Researcher: The target is the plasmid maintenance system killer protein from Rhodospirillales: MINTYKNAKTRKVHETGEPKGSKGLDGERAARVLDILDAADGLNALPVLASYRVHKLKGDRDGQWSITVNLPWTVCFMPTDQGWDDVEITDYHKG

The starting design is a minibinder of 94 residues: MIEVKEYPYRVRFKYKNEDGNTLNVLLDRSGLVIIDKDGKILKEIPYPSAELFKPVVEKVEKILKKFGDKSSVDEVKEAIIKDVEELIKEFEEQ

Predicted complex (target, then binder):
């Protein structure tokens, strides 16, 4: 389940399915991806989430994971024992 | 037990039987996704038209209420798939 969002914009995209100023983001697909992530029960779900093109991040985002929504847009998150922290829709390539 | 989260163009159902097994049914204007408790996609059914969103929501709600909490999640999943695919077929034939 999602514990925290990194920003209000991500939360509003999840709630509404609207891109909220993120040019080129498929907002309804982002909301679907976020629902899938929220349905998962934490760390045990990581191997299963790999079917969603889940990638472990490195460098400045070490310890984070990402799920593609529609290139270049991704959902990044930090796995914990109890779910997902700092969930963020971002253009990964700008970060 | 049935938990519902509703949004203008998206509905989430969470079905939980008496054994504690769960099924998540995610509905939006483009289709239906069925997910187990571990986040595995069990089925994905796209709609030919967004007009199917409301009829499919109503169908899934009826199925979940009919089965209650004494059924297996596989039985509930198969009933949803069967009835939703039939509803799509009827839509395409009109």
């Amino acid at each position: 389940m999602i514990n925290t969002y990194k920003n209000a914009k991500t939360r509003k995209v999840h709630e509404t399915g609207e891109p909220k100023g993120s040019k080129g983001l498929d907002g309804e697909r982002a909301a679907r991806v976020l629902d899938i992530l929220d349905a998962a029960d934490g760390l045990n779900a990581l191997p299963v989430l790999a079917s969603y093109r889940v990638h472990k991040l490195k460098g400045d985002r070490d310890g984070q994971w990402s799920i593609t929504v529609n290139l270049p847009w991704t959902v990044c998150f930090m796995p914990t024992d109890q779910g997902w922290d700092d969930v963020e829709i971002t253009d990964y390539h700008k970060g | 037990m049935i938990e519902v989260k509703e949004y203008p163009y998206r509905v989430r159902f969470k079905y939980k039987n008496e054994d504690g097994n769960t099924l998540n049914v995610l509905l939006d204007r483009s289709g239906l996704v069925i997910i187990d408790k571990d986040g595995k996609i069990l089925k994905e059914i796209p709609y030919p038209s967004a007009e199917l969103f409301k009829p499919v929501v109503e169908k899934v709600e009826k199925i979940l209420k009919k089965f209650g909490d004494k059924s297996s999640v596989d039985e509930v999943k198969e009933a949803i798939i069967k009835d939703v695919e039939e509803l799509i077929k009827e839509f395409e034939e009109q």

Where do they meet?

Modeller: The binder lays its strands and loops against a largely helical site. Binder Arg10 and Arg12 form salt bridges with target Asp35, binder Asp28 and Glu44 with target Arg32, and binder Arg29 with target Glu28. Binder Leu26 and Ile35 rest against target Ile36, and binder Ile41 against target Tyr52. All structures and outcomes here are computed rather than measured, each effect reflecting how a prediction rates the interface.

Researcher: With the starting design as the running best, what does the binder swap Arg29His do?

Modeller: The design is inferior by the score. In this loop, histidine still touches target Glu28 and hydrogen bonds to it, but arginine's salt bridge is gone. A shorter, mostly neutral side chain is probably a poorer partner for that acid.

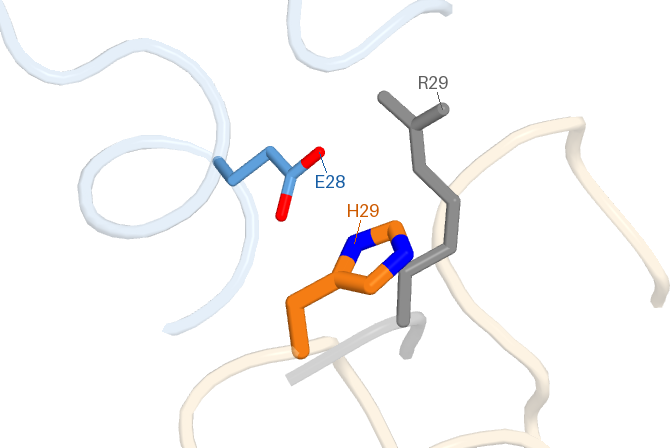
Arg29His beside target Glu28, with the old side chain gray, the new one orange and the target blue. Only one of the repeated predictions is pictured each time, with dashes for its possible hydrogen bonds; the description keeps to bonds found in a majority of the models.

Researcher: What about Val33Gly?

Modeller: It is far less likely to bind, by the model. Binder Val33, on the fourth strand, lies against target Arg32, and with glycine the binder cannot be placed reliably. Removing the side chain may both strip support from that arginine and loosen the strand.

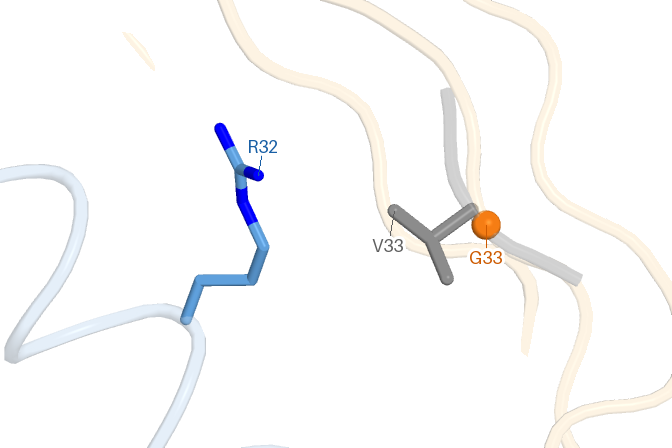
Val33Gly beside target Arg32.

Researcher: And Arg12His together with Leu26Val?

Modeller: That pair is far inferior by the score. Binder Arg12, on the second strand, pairs with target Asp35 and Asp38, while binder Leu26, on the third, touches target Asp35 and Ile36. Both replacements have less reach, but the variant has no dependable placement, and neither swap can be blamed alone.

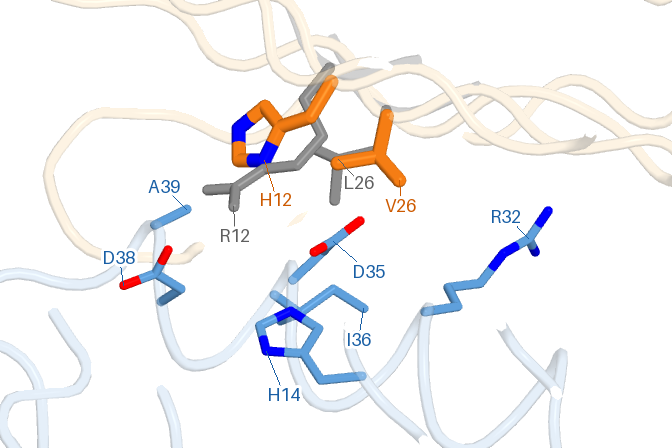
Arg12His and Leu26Val near target Asp35, Ile36 and Asp38.

Researcher: How does Arg10Phe fare?

Modeller: By the model, binding is far less likely. From the second strand, binder Arg10 forms a salt bridge with target Asp35, hydrogen bonds to the backbone of target His14 and rests on target Ala31. Phenylalanine can supply neither polar interaction, which plausibly explains why the prediction finds no trustworthy arrangement.

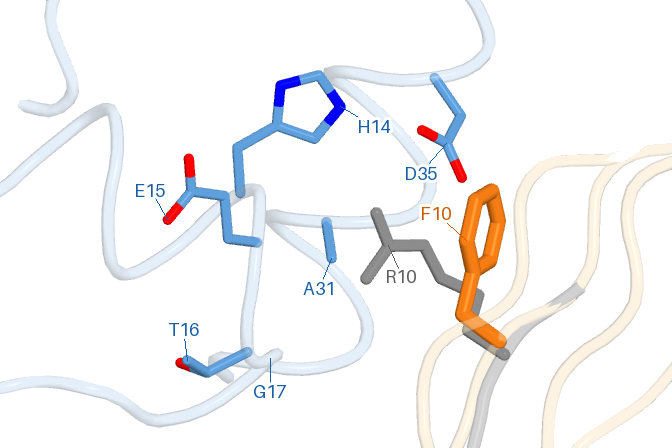
Arg10Phe laid onto the earlier design's pose, near target His14, Ala31 and Asp35.

Researcher: What happens with Arg12Val and Asp28Gln?

Modeller: The score rates this design far inferior. Valine removes the charge facing target Asp35 and Asp38, and glutamine removes the third strand's charge facing target Arg32. Losing both may be too much, though the new contacts are too uncertain to describe and the effects cannot be separated.

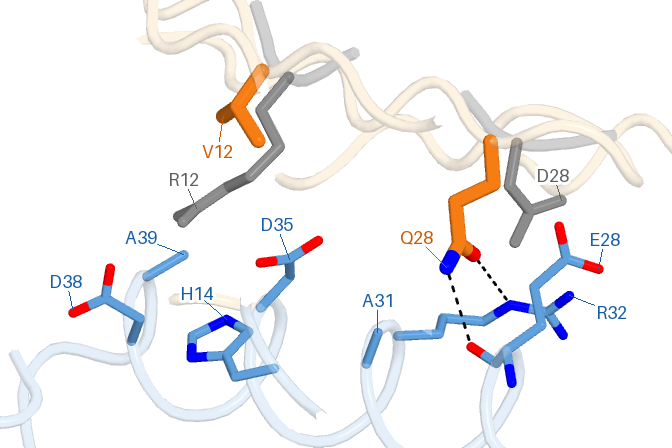
Arg12Val and Asp28Gln near target Arg32, Asp35 and Asp38.

Researcher: And Asp28Asn with Asp38Ser?

Modeller: This one is less likely to bind, by the model. Binder position 28 trades its salt bridge with target Arg32 for a hydrogen bond to the backbone of target Glu28. Binder loop position 38, previously just grazing the target, gains a backbone hydrogen bond with target Asp41. The lost charge pair is a plausible cause, but packing also shifts elsewhere.

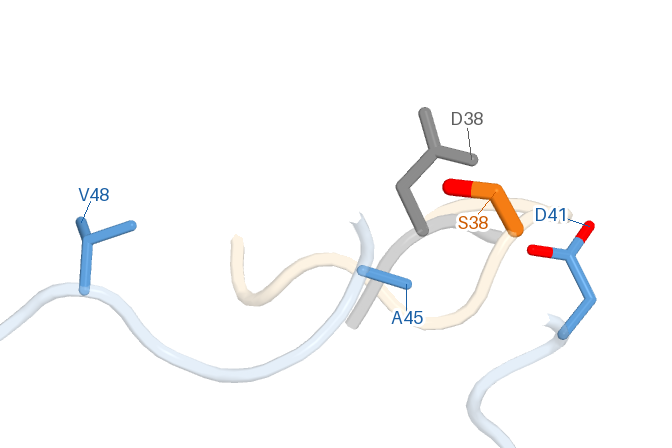
Asp38Ser near target Asp41, Ala45 and Val48.

Researcher: What if Asp38Ser comes with Glu44Lys?

Modeller: The result is inferior by the score. The serine only brushes the target. On the fifth strand, lysine gives up glutamate's salt bridge with target Arg32 and finds no lasting partner, while binder Arg12 loses its bridge to target Asp35. A positive charge near target Arg32 may be unwelcome, although this pair doesn't isolate it.

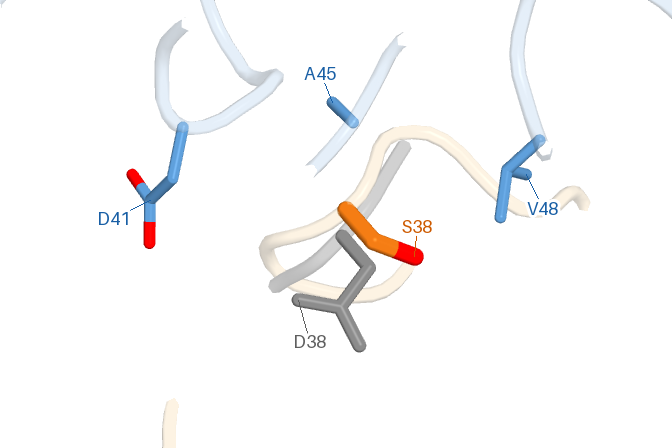
Asp38Ser with target Asp41, Ala45 and Val48.

Researcher: What does Arg12Asn do alone?

Modeller: It is superior by the score and becomes the running best. Arginine's salt bridges with target Asp35 and Asp38 give way to a hydrogen bond with target Asp35. The backbone of binder Gly31 now bonds to target Arg32, and binder Glu44 settles against target Tyr52. Since binder Arg10 already pairs with target Asp35, a compact neutral neighbour may let the sheet sit better. So the charge at binder position 12 is dispensable.

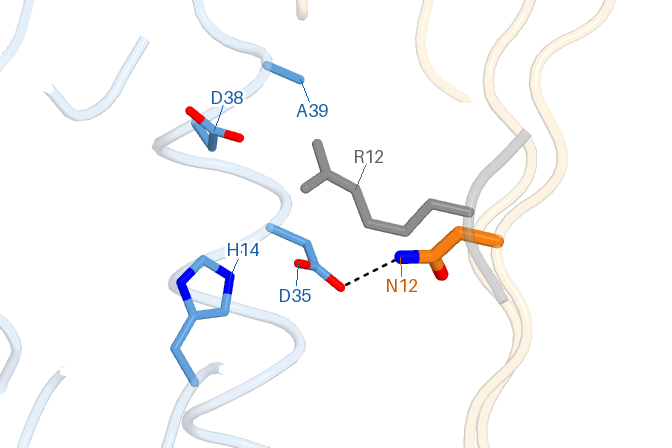
Arg12Asn near target His14, Asp35, Asp38 and Ala39.

Researcher: On that background, what about Tyr7Phe and Glu44Asp?

Modeller: They make binding far less likely, by the model. On the first strand, phenylalanine leans on target Glu15, which tyrosine only skims in the running best. Aspartate loses glutamate's hydrogen bond and packing with target Tyr52, and binder Ile41 parts from target Ile36. Position 44 keeps its charge, so shorter reach is a suspect, though either swap could contribute.

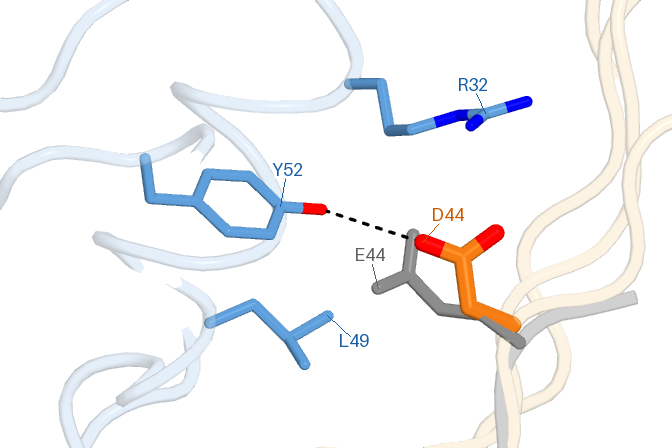
Glu44Asp near target Arg32, Leu49 and Tyr52.

Researcher: How about Ser30Gln with Asp38Lys?

Modeller: This design is more likely to bind, by the model, and both swaps carry forward. Where the loop serine hardly meets target Arg32, glutamine hydrogen bonds to target Asp26. Binder position 38 keeps the backbone bond it now has with target Asp41, while lysine adds packing and removes an encounter between negative charges. Either change could account for the gain.

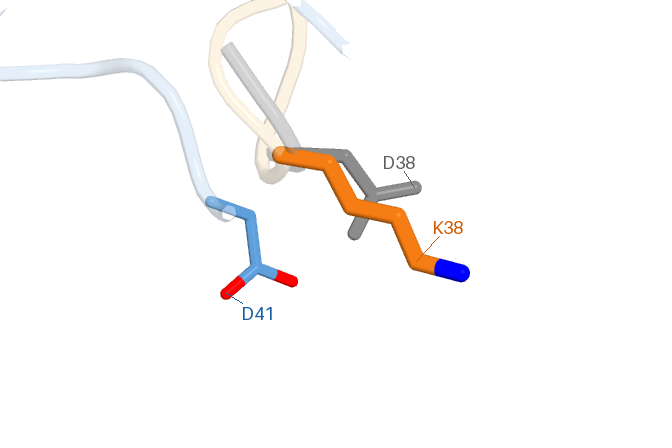
Asp38Lys beside target Asp41.

Researcher: And Asn24Arg with Lys40Arg?

Modeller: Superior by the score, this becomes the running best. On the third strand, binder Arg24 reaches target Ala39, where asparagine no longer holds a steady contact. In the loop, binder Arg40 rests on target Ala45, which lysine only grazes. The new contacts are packing, so added surface may matter more than charge, but the credit belongs to the pair.

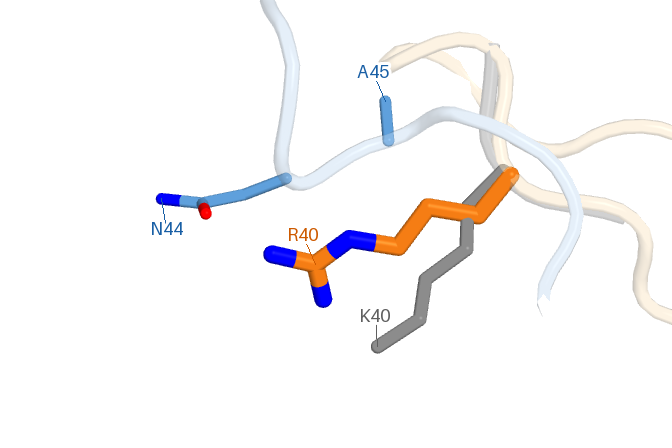
Lys40Arg near target Asn44 and Ala45.

Researcher: What does Arg29Phe give?

Modeller: A design far inferior by the score. The ring touches target Glu28 but cannot replace the salt bridge. Binder Leu26 also leaves target Asp35, and binder Ile35 leaves target Ile36 and Ala39. Covering an acid with a nonpolar group is probably costly and may unsettle the sheet.

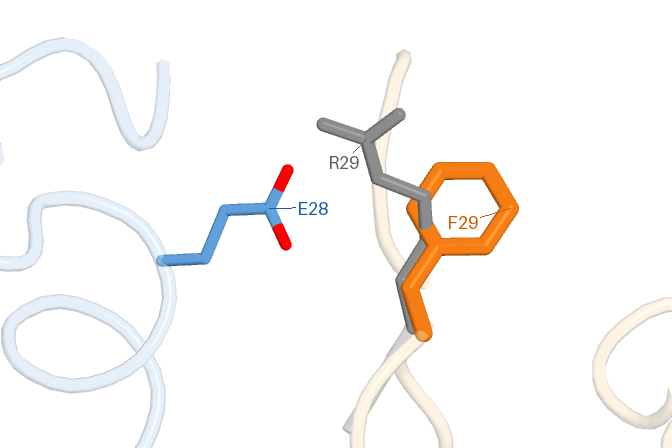
Arg29Phe beside target Glu28.

Researcher: What about Glu18Asp and Val73Thr?

Modeller: The score is essentially unchanged, and the running best stays. Binder position 18 is in a loop and 73 in the second helix, and neither has a stable target contact before or after.

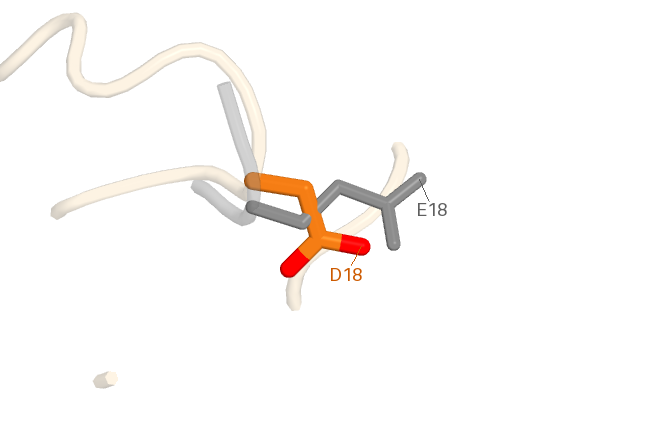
Glu18Asp, with no target residue close enough to draw.

Researcher: And Arg29Gly?

Modeller: By the model, it is less likely to bind. A backbone hydrogen bond to target Glu28 replaces the salt bridge, and binder Asp28 ends up close to that same acid. Arginine may therefore both attract the target and offset its neighbour's negative charge.

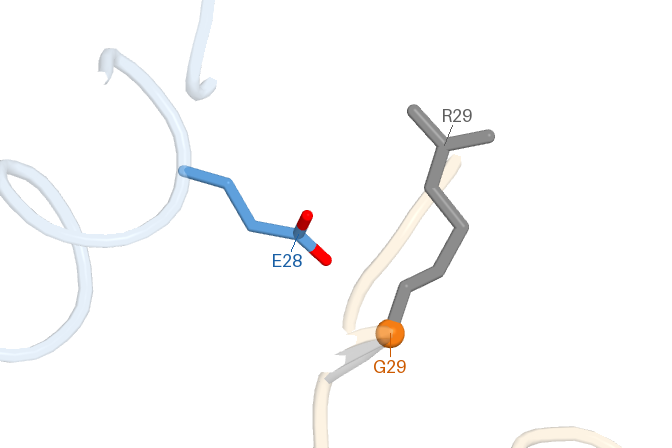
Arg29Gly beside target Glu28.

Researcher: How does Ala50Lys compare?

Modeller: It is about as likely to bind, by the model, and is not kept. Neither side chain engages the target from this spot in the binder's first helix.

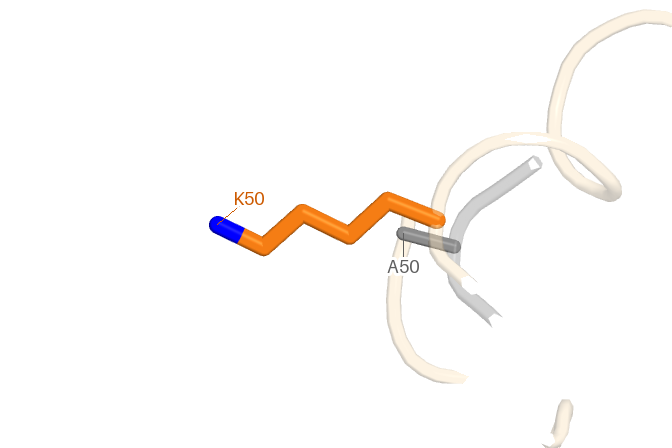
Ala50Lys, with no target residue near enough to show.

Researcher: What about Asp19Ser combined with Arg29Gly?

Modeller: The combination is inferior by the score. Binder loop position 19 has no lasting target contact either way. Glycine again exchanges the salt bridge for a backbone bond and leaves binder Asp28 near target Glu28. That resembles Arg29Gly alone, suggesting glycine drives the loss.

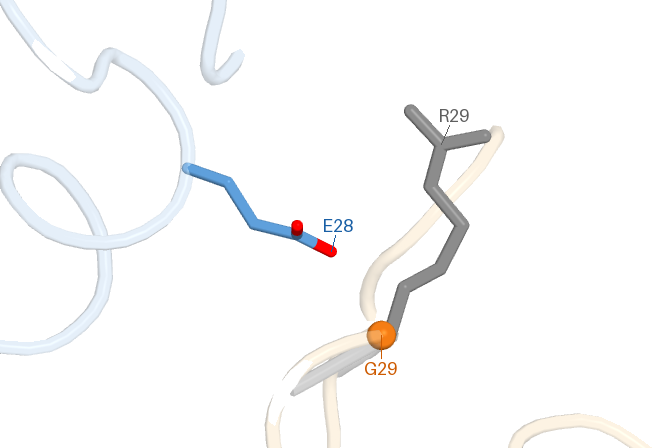
Arg29Gly with target Glu28.

Researcher: What follows from Gly31Ala?

Modeller: The design is about level by the score, so glycine stays. This fourth-strand position loses its backbone bond to target Arg32, and binder Glu44 loses its salt bridge there. Binder Asp28 gains packing against that arginine, which may compensate.

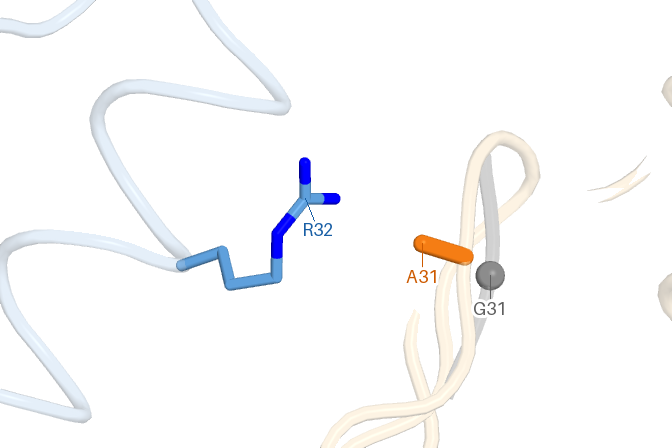
Gly31Ala beside target Arg32.

Researcher: And Glu44Gln?

Modeller: Binding is about equally likely, by the model, and the swap is not adopted. Glutamine loses the salt bridge with target Arg32 but keeps the hydrogen bond to target Tyr52 and lies against it. Alongside the aspartate and lysine designs, this suggests that suitable length and hydrogen bonding matter more here than negative charge.

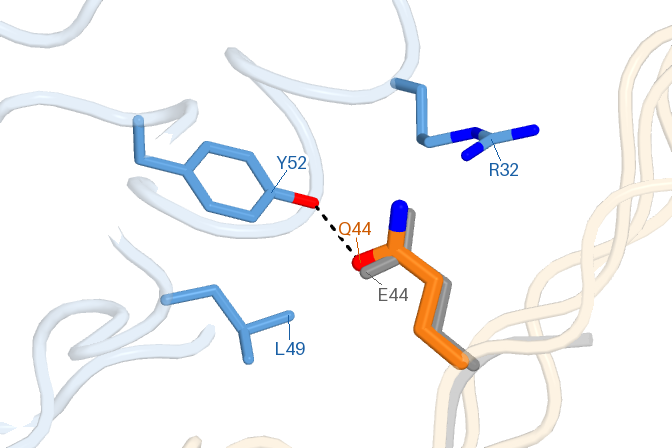
Glu44Gln near target Arg32, Leu49 and Tyr52.

Researcher: Which design is best overall?

Modeller: The one carrying Arg12Asn, Asn24Arg, Ser30Gln, Asp38Lys and Lys40Arg. By the model, it is far more likely to bind than the start, and its interface is predicted with confidence. Its sequence is: MIEVKEYPYRVNFKYKNEDGNTLRVLLDRQGLVIIDKKGRILKEIPYPSAELFKPVVEKVEKILKKFGDKSSVDEVKEAIIKDVEELIKEFEEQ

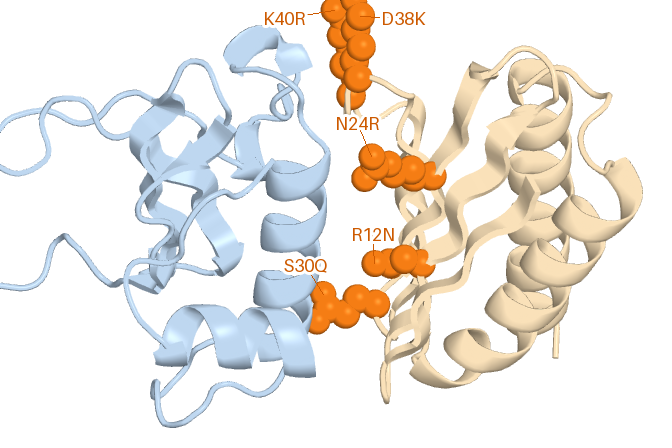
The final complex, with the target pale blue, the binder pale orange and side chains that differ from the start as orange spheres.

Researcher: What does this target want from a binder?

Modeller: The predictions favor arginines at binder positions 10 and 29, facing target Asp35 and Glu28, valine at binder position 33 against target Arg32, and a compact polar asparagine at binder position 12. Single swaps support each of these. At binder position 44, glutamate or glutamine reaches target Tyr52.

Less certainly, because the swaps come in pairs, they favor binder Leu26 for packing, binder Asp28 opposite target Arg32, binder Gln30 reaching target Asp26, binder Lys38 beside target Asp41, and binder Arg24 and Arg40 over target Ala39 and Ala45. Binder Ile35 and Ile41 cover the nonpolar patch around target Ile36, though no swap tests them.

The predictions argue against phenylalanine at binder position 10, losing the positive charge at 29, glycine at 33, and probably a shortened or positively charged side chain at 44.